The target is a cupin domain-containing protein from Streptomyces.

Target sequence: MRDEPRPDEPWSVLEPWEAVGARLVVDEPAVKCWIEEVLPGESRPPHTHRHPWITVVLSGADGESRTPDGTLIAAGTAVEGTVRFNQPQLPFSHCMTNTSDRLLKLVAIELRTAPAAEEDGR

Starting nanobody, numbered sequentially along the chain: QVQLQESGGGLVQPGGSLRLSCAASGSTFPIVVMGWYRQAPGKQRELVAAITDSGSADYADSVKGRFTISRDNAKNTVYLQMNSLKPEDTAVYYCTASGGSPFMPYWGQGTQVTVSS

Predicted starting complex, target first:
């Protein structure tokens, strides 16, 4: 237990819902890619997925996903090396918490439809 | 890959009841959370209820007191007892199941519930 209180909770009022992740590392019309790190006991801010995405687990941990209003919708272990394609009914909003004492590190690869310049143009 | 099979939807009069069922199969991991979402025409999909493998349940405010979620862990099956149905409950109801990862649930194909005279 910490020997000092924290005035703000990590789950207080958070950023706008538009960013899928914290650190954008690829930003192209067809794909966006974020690196995510979630410290033990911390949560990612509530965010909204508007496109299908792939999750790649770089460092595994235990965790939970909740609706923005706090209802548990998923729980389990993120296993290092896991690659998962995600295409739920969109838009989909959630908040994820690292419930373990390990670092959760993952890549989120958002798959976007890019407009074609002509039929098969680039 | 988890497969979800919903059943129990249909047409019912206001004030009536329906019981939805959904079985999860093909999982190589324990199913920790099961639940139900619904989507009415022209509206975004919303959570209705969710239940853990320990039996802890949560409900959307709009259905509290009228709907009851339950599950049979041995069959990986979730149920939604819907009582005192109203026209605004008309929607496609989607089953969800999650386990093996903390990210998001798997989704069923949905079953139509229509509450109308």
């Amino acid at each position: 237990m910490r020997d000092e209180p924290r005035p703000d909770e990590p789950w207080s009022v958070l950023e706008p819902w538009e960013a899928v992740g914290a650190r954008l590392v690829v930003d192209e019309p067809a794909v966006k890619c974020w690196i995510e790190e979630v410290l033990p006991g911390e949560s990612r801010p509530p965010h909204t997925h508007r496109h299908p995405w792939i999750t790649v687990v770089l460092s595994g941990a235990d965790g939970e996903s909740r609706t923005p209003d706090g209802t548990l919708i998923a729980a389990g272990t993120a296993v290092e090396g896991t690659v998962r394609f995600n295409q739920p009914q969109l838009p989909f909003s959630h908040c994820m918490t690292n419930t373990s004492d390990r670092l959760l590190k993952l890549v989120a690869i958002e798959l976007r439809t890019a407009p074609a310049a002509e039929e098969d143009g680039r | 890959q988890v497969q979800l099979q919903e059943s129990g939807g249909g047409l019912v009069q206001p004030g009536g009841s329906l019981r939805l069922s959904c079985a999860a199969s093909g999982s190589t991991f324990p199913i920790v959370v099961m639940g139900w979402y619904r989507q009415a025409p022209g509206k975004q999909r919303e959570l209705v209820a969710a239940i853990t493998d320990s039996g802890s349940a949560d409900y959307a405010d709009s259905v509290k007191g009228r709907f009851t979620i339950s599950r049979d862990n041995a069959k990986n099956t979730v149920y939604l007892q819907m009582n005192s149905l109203k026209p605004e409950d008309t929607a496609v109801y989607y089953c969800t199941a999650s386990g093996g990862s903390p990210f998001m649930p798997y989704w069923g194909q949905g079953t139509q519930v229509t509450v109308s005279s």

The structures and effects on binding described here came from computer prediction, so they are presumably sensible estimates, but none was measured.

## Round 1: S101G

S101G left predicted binding about the same. Ser101, in the binder's CDR3 loop, had only grazed the target, while glycine made a backbone-to-backbone hydrogen bond with target Thr77. However, the neighbouring Pro102 lost its hydrogen bonds to target Ser65, so the changes may have cancelled out. The starting design remained the current lead.

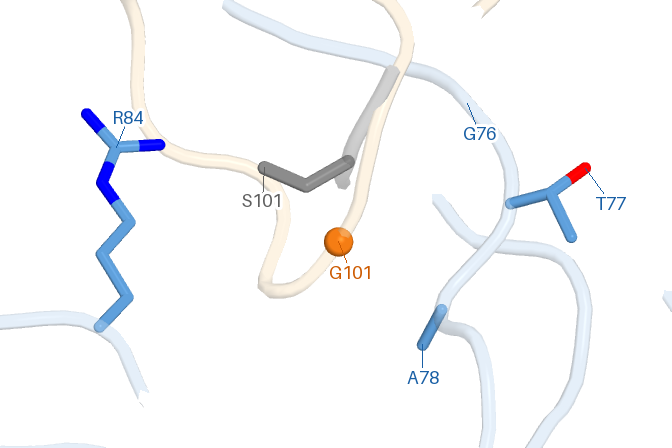
S101G near target Gly76, Thr77, Ala78 and Arg84, with the old side chain in gray, the new one in orange and target residues in blue. The close-ups each come from a single predicted structure, whose polar contacts are dashed; only those that persist from model to model count as bonds in the text.

## Round 2: A50S

A50S brought no clear predicted gain or loss. Ala50, in CDR2, had lightly touched target Thr71 and Leu72, and the serine hydroxyl added a hydrogen bond to the Leu72 backbone. Elsewhere, contacts came and went, with binder Phe103 leaving target Val57. The mutation was not kept.

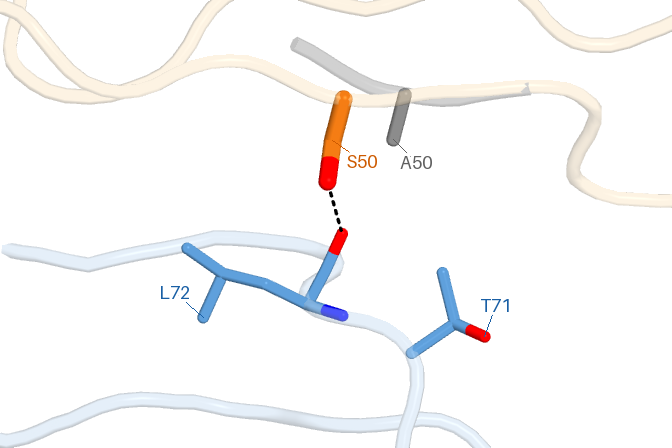
A50S beside target Thr71 and Leu72.

## Round 3: Y106D

Predicted binding was essentially unchanged by Y106D. Tyr106, in CDR3, had rested against target Arg84, and aspartate formed a salt bridge with it instead. An aromatic ring and a carboxylate are both common partners for arginine, and here they seemed comparable. The current lead kept its tyrosine.

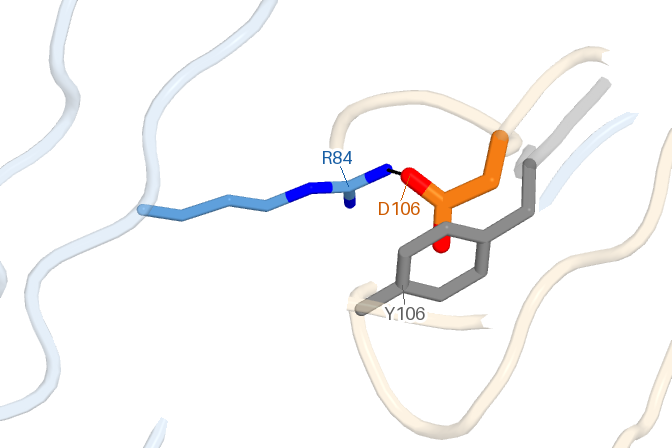
Y106D next to target Arg84.

## Round 4: G99I

G99I was predicted to impair binding severely. Gly99, in CDR3, had made only faint contact with target Ala75, and with isoleucine the binder could not be placed reliably. The loop may have needed glycine's small size or backbone freedom, though there were no dependable new contacts to confirm this.

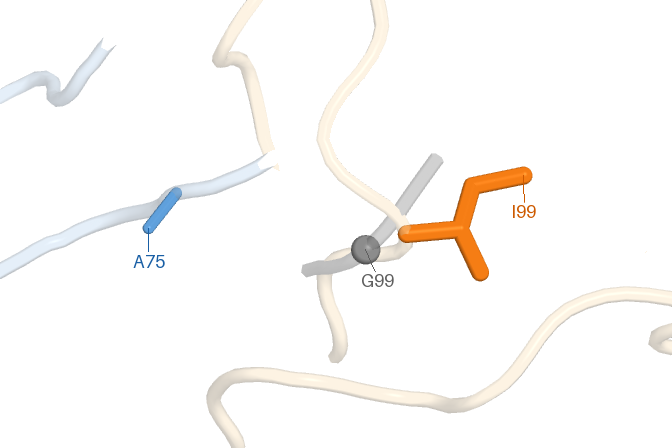
G99I near target Ala75.

## Round 5: G100Y

G100Y produced a large predicted loss. CDR3's Gly100 had skimmed target Ala75 and Thr77, and the tyrosine variant had no trustworthy bound arrangement. A bulky ring might have crowded the target strand or changed how the loop bent.

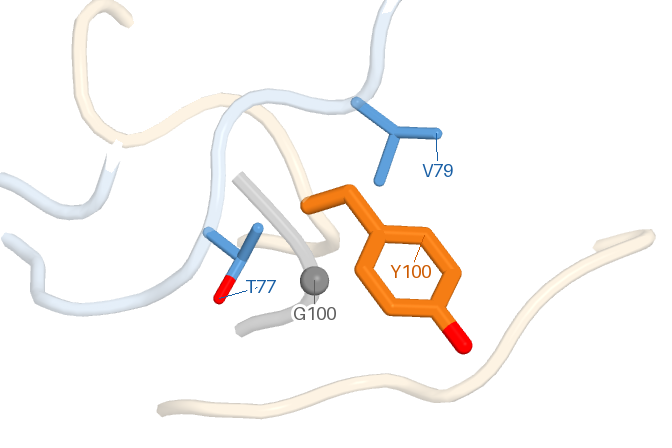
G100Y near target Thr77 and Val79.

## Round 6: A50G

With A50G, predicted binding was weaker. The binder's light contact with target Thr71 and Leu72 at this position disappeared, and a new one between framework Tyr37 and target Ile73 did not compensate. Since serine had been tolerated, a small side chain probably helped to fill the space or steady the CDR2 backbone.

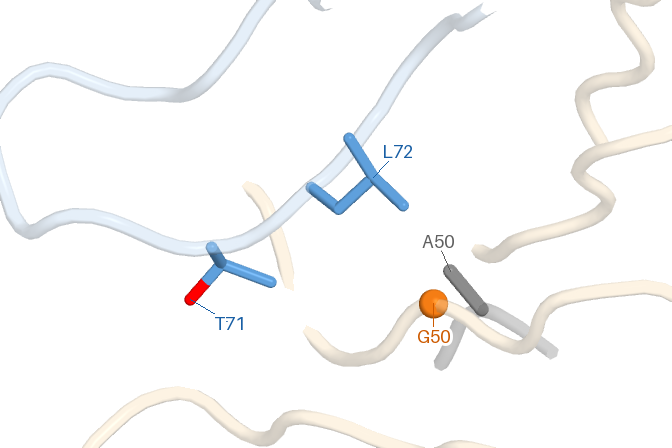
A50G beside target Thr71 and Leu72.

## Round 7: G99N

G99N was predicted to impair binding. Asparagine brushed target Gly76 and Thr77 as well as Ala75, but formed no firm contact. The binder gained hydrogen bonds through Gly100 and Ser101, yet Pro102 lost its contact with target Gly63 and its backbone pairing with Ser65. As with isoleucine, adding a side chain seemed to disturb the loop.

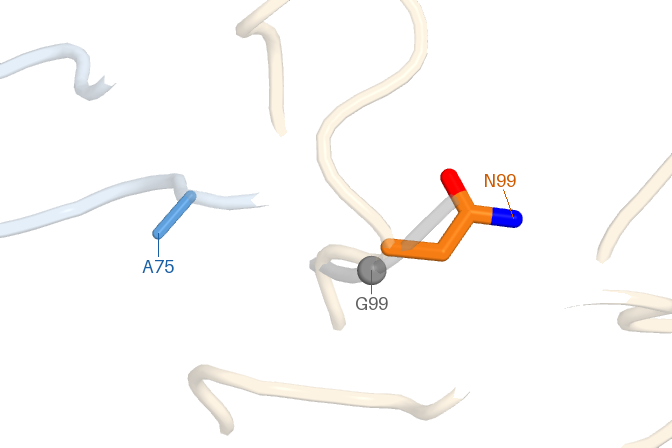
G99N near target Ala75.

## Round 8: P105H

Predicted binding was far weaker with P105H. Pro105, in CDR3, had sat loosely among target Ile73, Ala74, Arg84 and Phe92, and histidine left the complex without a reliable structure. Such light contacts hardly explained the loss. Proline restricts the backbone, so it may have been holding the loop in shape.

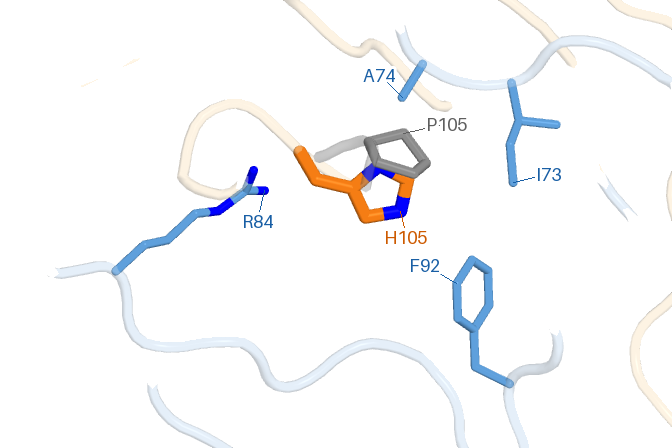
P105H, with the variant overlaid on the earlier design's pose, among target Ile73, Ala74, Arg84 and Phe92.

## Round 9: D58M

D58M gave a large predicted loss. Asp58, in CDR2, had leaned on target Thr71, and with methionine no dependable binding position emerged. That contact alone did not account for the result, but an uncharged, hydrophobic side chain may have been a poor substitute for a carboxylate here.

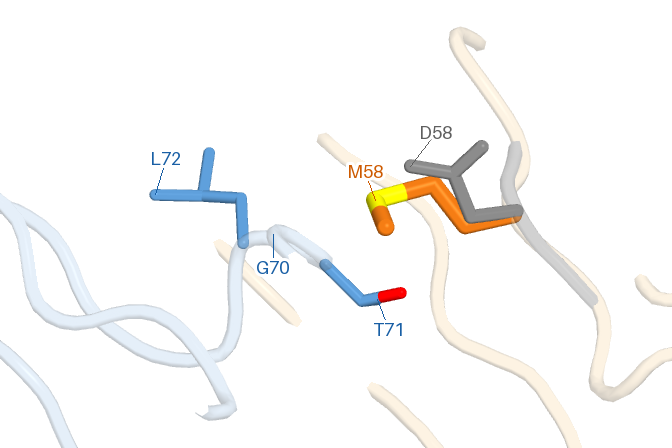
D58M, with the variant overlaid on the earlier design's pose, near target Gly70, Thr71 and Leu72.

## Round 10: P102A

P102A weakened predicted binding. CDR3's Pro102 had nestled against target Gly63, Gly76, Thr77 and Ala78 and hydrogen-bonded to Ser65, whereas alanine touched only Thr55. The adjacent binder residue Phe103 also lost its hold on target Thr55, Val57 and His94. The proline ring probably supplied both contact surface and a bend that positioned its neighbour.

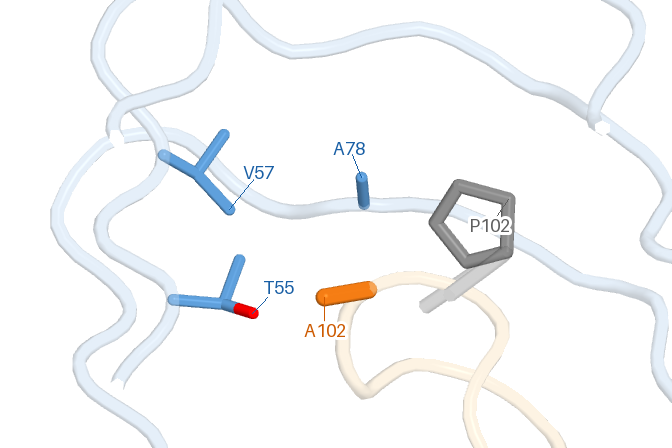
P102A, with the old binder overlaid on the new pose, near target Thr55, Val57 and Ala78.

## Round 11: Y106W

Y106W made little difference to predicted binding. Tryptophan lay against target Arg84 just as the binder's tyrosine had, so the larger ring found no new partner. Together with the aspartate result, this suggested a tolerant position. The starting design was still the current lead.

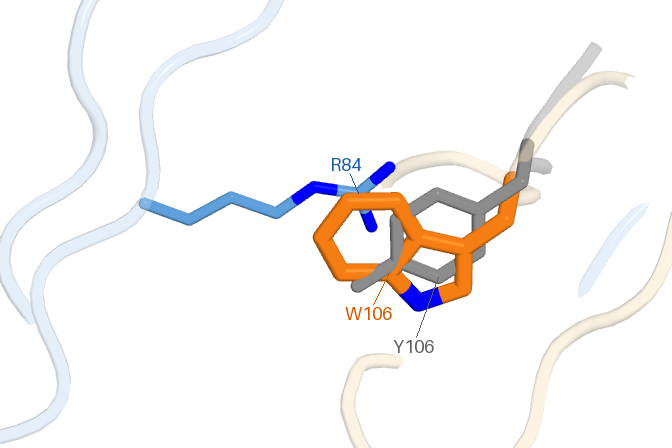
Y106W next to target Arg84.

## Round 12: D58E

D58E was predicted to improve binding. Where the binder's aspartate had touched target Thr71, glutamate formed a salt bridge with Arg66 and a hydrogen bond to the Leu72 backbone. The extra methylene probably brought the charge within reach, and methionine, though also long, could not have made that salt bridge.

Elsewhere, binder Gly99 gained a backbone hydrogen bond with target Thr77, while Pro102 lost one to Ser65. The D58E variant became the current lead.

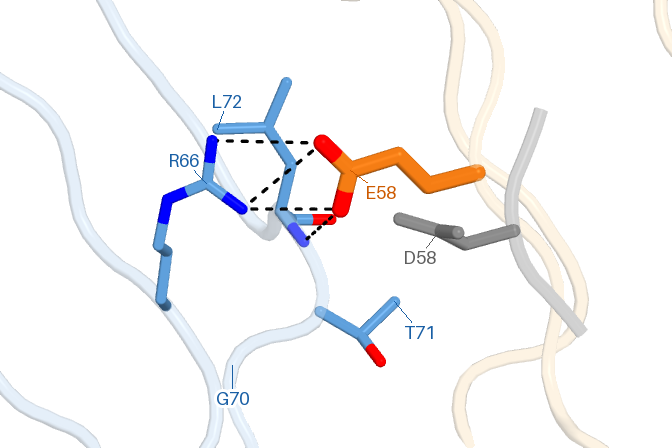
D58E among target Arg66, Gly70, Thr71 and Leu72.

## Round 13: S101G

Added to the D58E design, S101G gave a predicted gain. The binder's serine had only brushed target Thr77 and Arg84, and glycine again paired with the Thr77 backbone, probably helped by its flexibility. Unlike in round 1, no contacts were lost elsewhere, which may explain why the same mutation helped in this background. The current lead was now D58E+S101G.

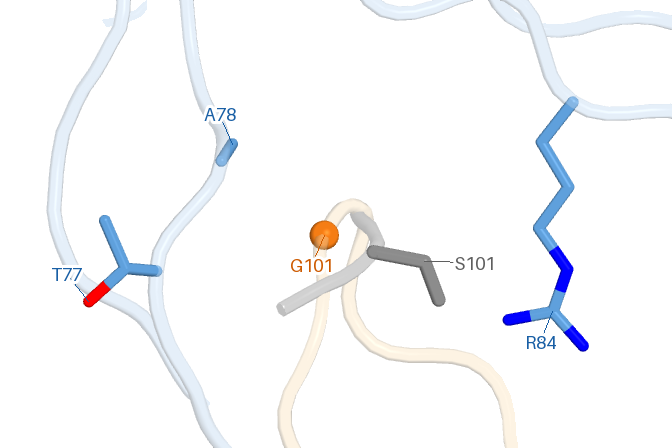
S101G near target Thr77, Ala78 and Arg84.

## Round 14: G99P

G99P made predicted binding much weaker. In the current lead, binder Gly99 hydrogen-bonded to the backbone of target Ala75 and Thr77, but the proline variant could not be docked with any certainty. Proline lacks an amide hydrogen and restricts backbone angles. Since isoleucine and asparagine had also done harm, the broader requirement was probably glycine's compactness and flexibility.

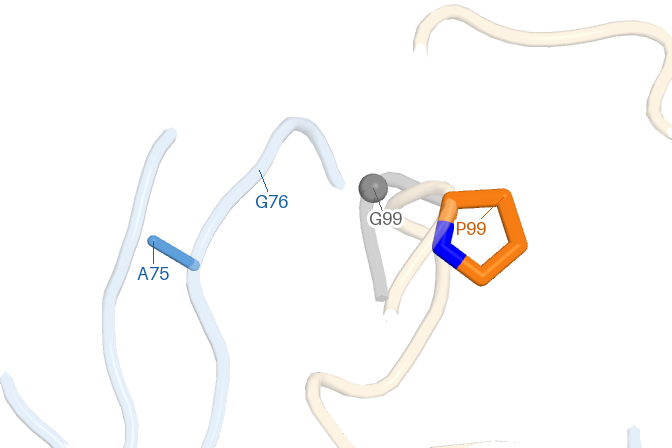
G99P near target Ala75 and Gly76.

## Round 15: F103S

F103S was predicted to impair binding greatly. In the current lead, CDR3's Phe103 filled a pocket lined by target Asp62, Gly63, Gly76, Thr77, Ala78, Met96 and Leu104. Serine barely reached target Ser65, Ala74 and Arg84. The binder shifted, and its framework lost hydrogen bonds to target Gln89. Although binder Pro102 moved against part of the vacated surface, it apparently could not replace a large hydrophobic anchor.

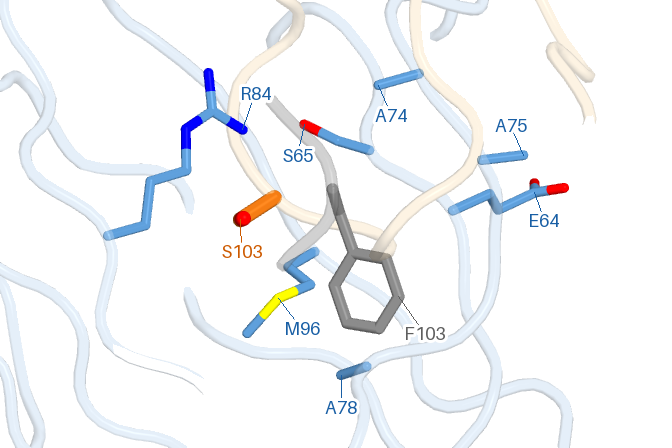
F103S among target Glu64, Ser65, Ala74, Ala75, Ala78, Arg84 and Met96.

## Round 16: M104I

Predicted binding stayed about level with M104I. CDR3's Met104 had lain against target Trp53, Pro88 and Phe92, with a backbone hydrogen bond to Arg84. Isoleucine preserved that bond and the aromatic contacts, trading Pro88 for Arg84, while the framework lost its hydrogen bonds to target Gln89. Either hydrophobic side chain seemed adequate, and methionine was retained.

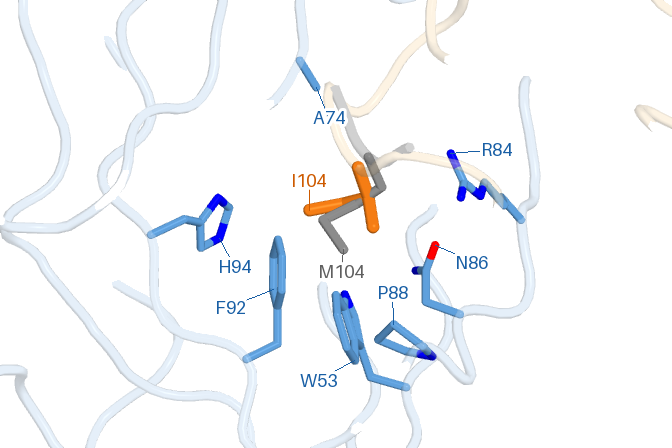
M104I among target Trp53, Arg84, Pro88 and Phe92.

## Round 17: P105E

A large predicted loss followed P105E. Binder Pro105 had by now settled against target Ile73, with a backbone hydrogen bond to Arg84. Glutamate might have been expected to suit that arginine, yet no credible complex was found. As with histidine, losing the rigid, nonpolar ring was the likely problem.

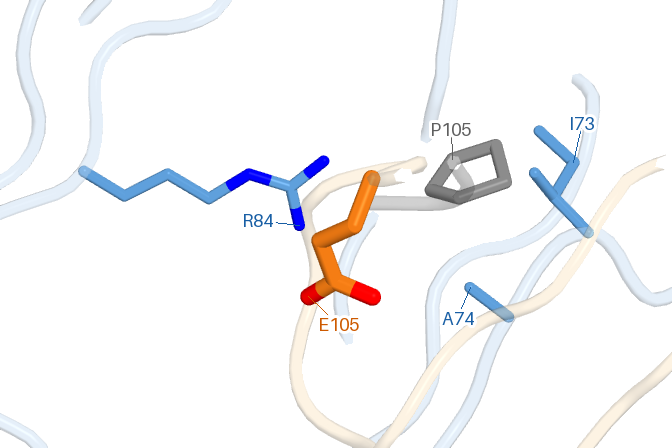
P105E, with the variant overlaid on the earlier design's pose, near target Ile73, Ala74 and Arg84.

## Round 18: P102A

P102A was predicted to impair binding in the D58E+S101G background too. Binder Pro102 now touched target Thr55, Val57 and Arg84, and alanine kept only Thr55. The backbone hydrogen bond between binder Gly101 and target Thr77 also disappeared. In both backgrounds, removing the ring cost a neighbour its contacts, which supported a role in shaping the loop.

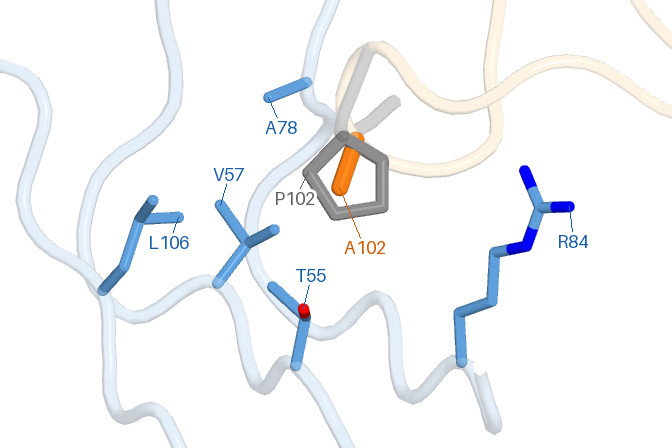
P102A near target Thr55, Val57, Ala78, Arg84 and Leu106.

## Round 19: T52R

Predicted binding was stronger with T52R. Thr52, in CDR2, had scarcely touched target Leu72, whereas arginine lay along it and reached Glu64 to form a salt bridge. This also put a positive charge near target Arg66, but the new contacts apparently outweighed any repulsion, perhaps because binder Glu58 was paired with Arg66. The mutation was carried forward.

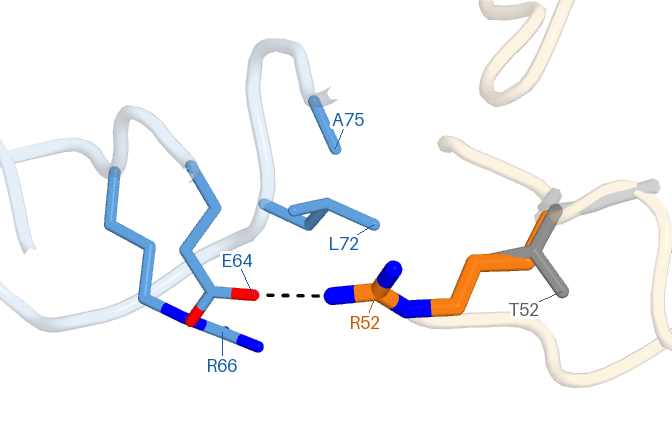
T52R among target Glu64, Arg66, Leu72 and Ala75.

## The final design

The best design overall was T52R+D58E+S101G. Its predicted binding was far stronger than that of the starting nanobody, and its interface was modelled with confidence.

Final sequence: QVQLQESGGGLVQPGGSLRLSCAASGSTFPIVVMGWYRQAPGKQRELVAAIRDSGSAEYADSVKGRFTISRDNAKNTVYLQMNSLKPEDTAVYYCTASGGGPFMPYWGQGTQVTVSS

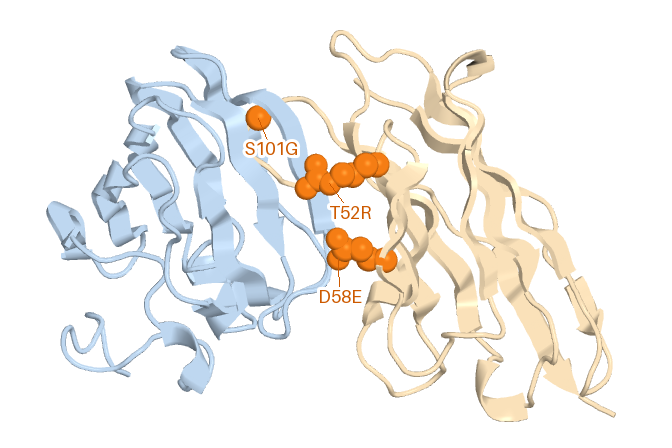
The whole final complex, with the target in pale blue, the binder in pale orange and the side chains that differ from the start as orange spheres.

## What this target wants from a binder

The predictions favored a CDR3 with a hydrophobic anchor and a particular backbone shape. Binder Phe103 filled the pocket by target Ala78, Met96 and Leu104, while methionine or isoleucine at 104 covered target Trp53 and Phe92. The prolines at 102 and 105 probably held these side chains in place. Glycines at 99 and 101 paired with the target backbone at Ala75 and Thr77, with glycine also preferred at 100.

In CDR2, the predictions favored long side chains of complementary charge: Glu58 for target Arg66 and Arg52 for target Glu64. Both also contacted target Leu72, as did binder position 50, where alanine or serine sufficed. Position 106 accepted an aromatic or an acidic partner for target Arg84.

The changes to avoid, according to the predictions, were adding side chains at 99 or bulk at 100, replacing either CDR3 proline, swapping Phe103 for a small polar residue, trading the acid at 58 for a hydrophobic one, and trimming position 50 to glycine.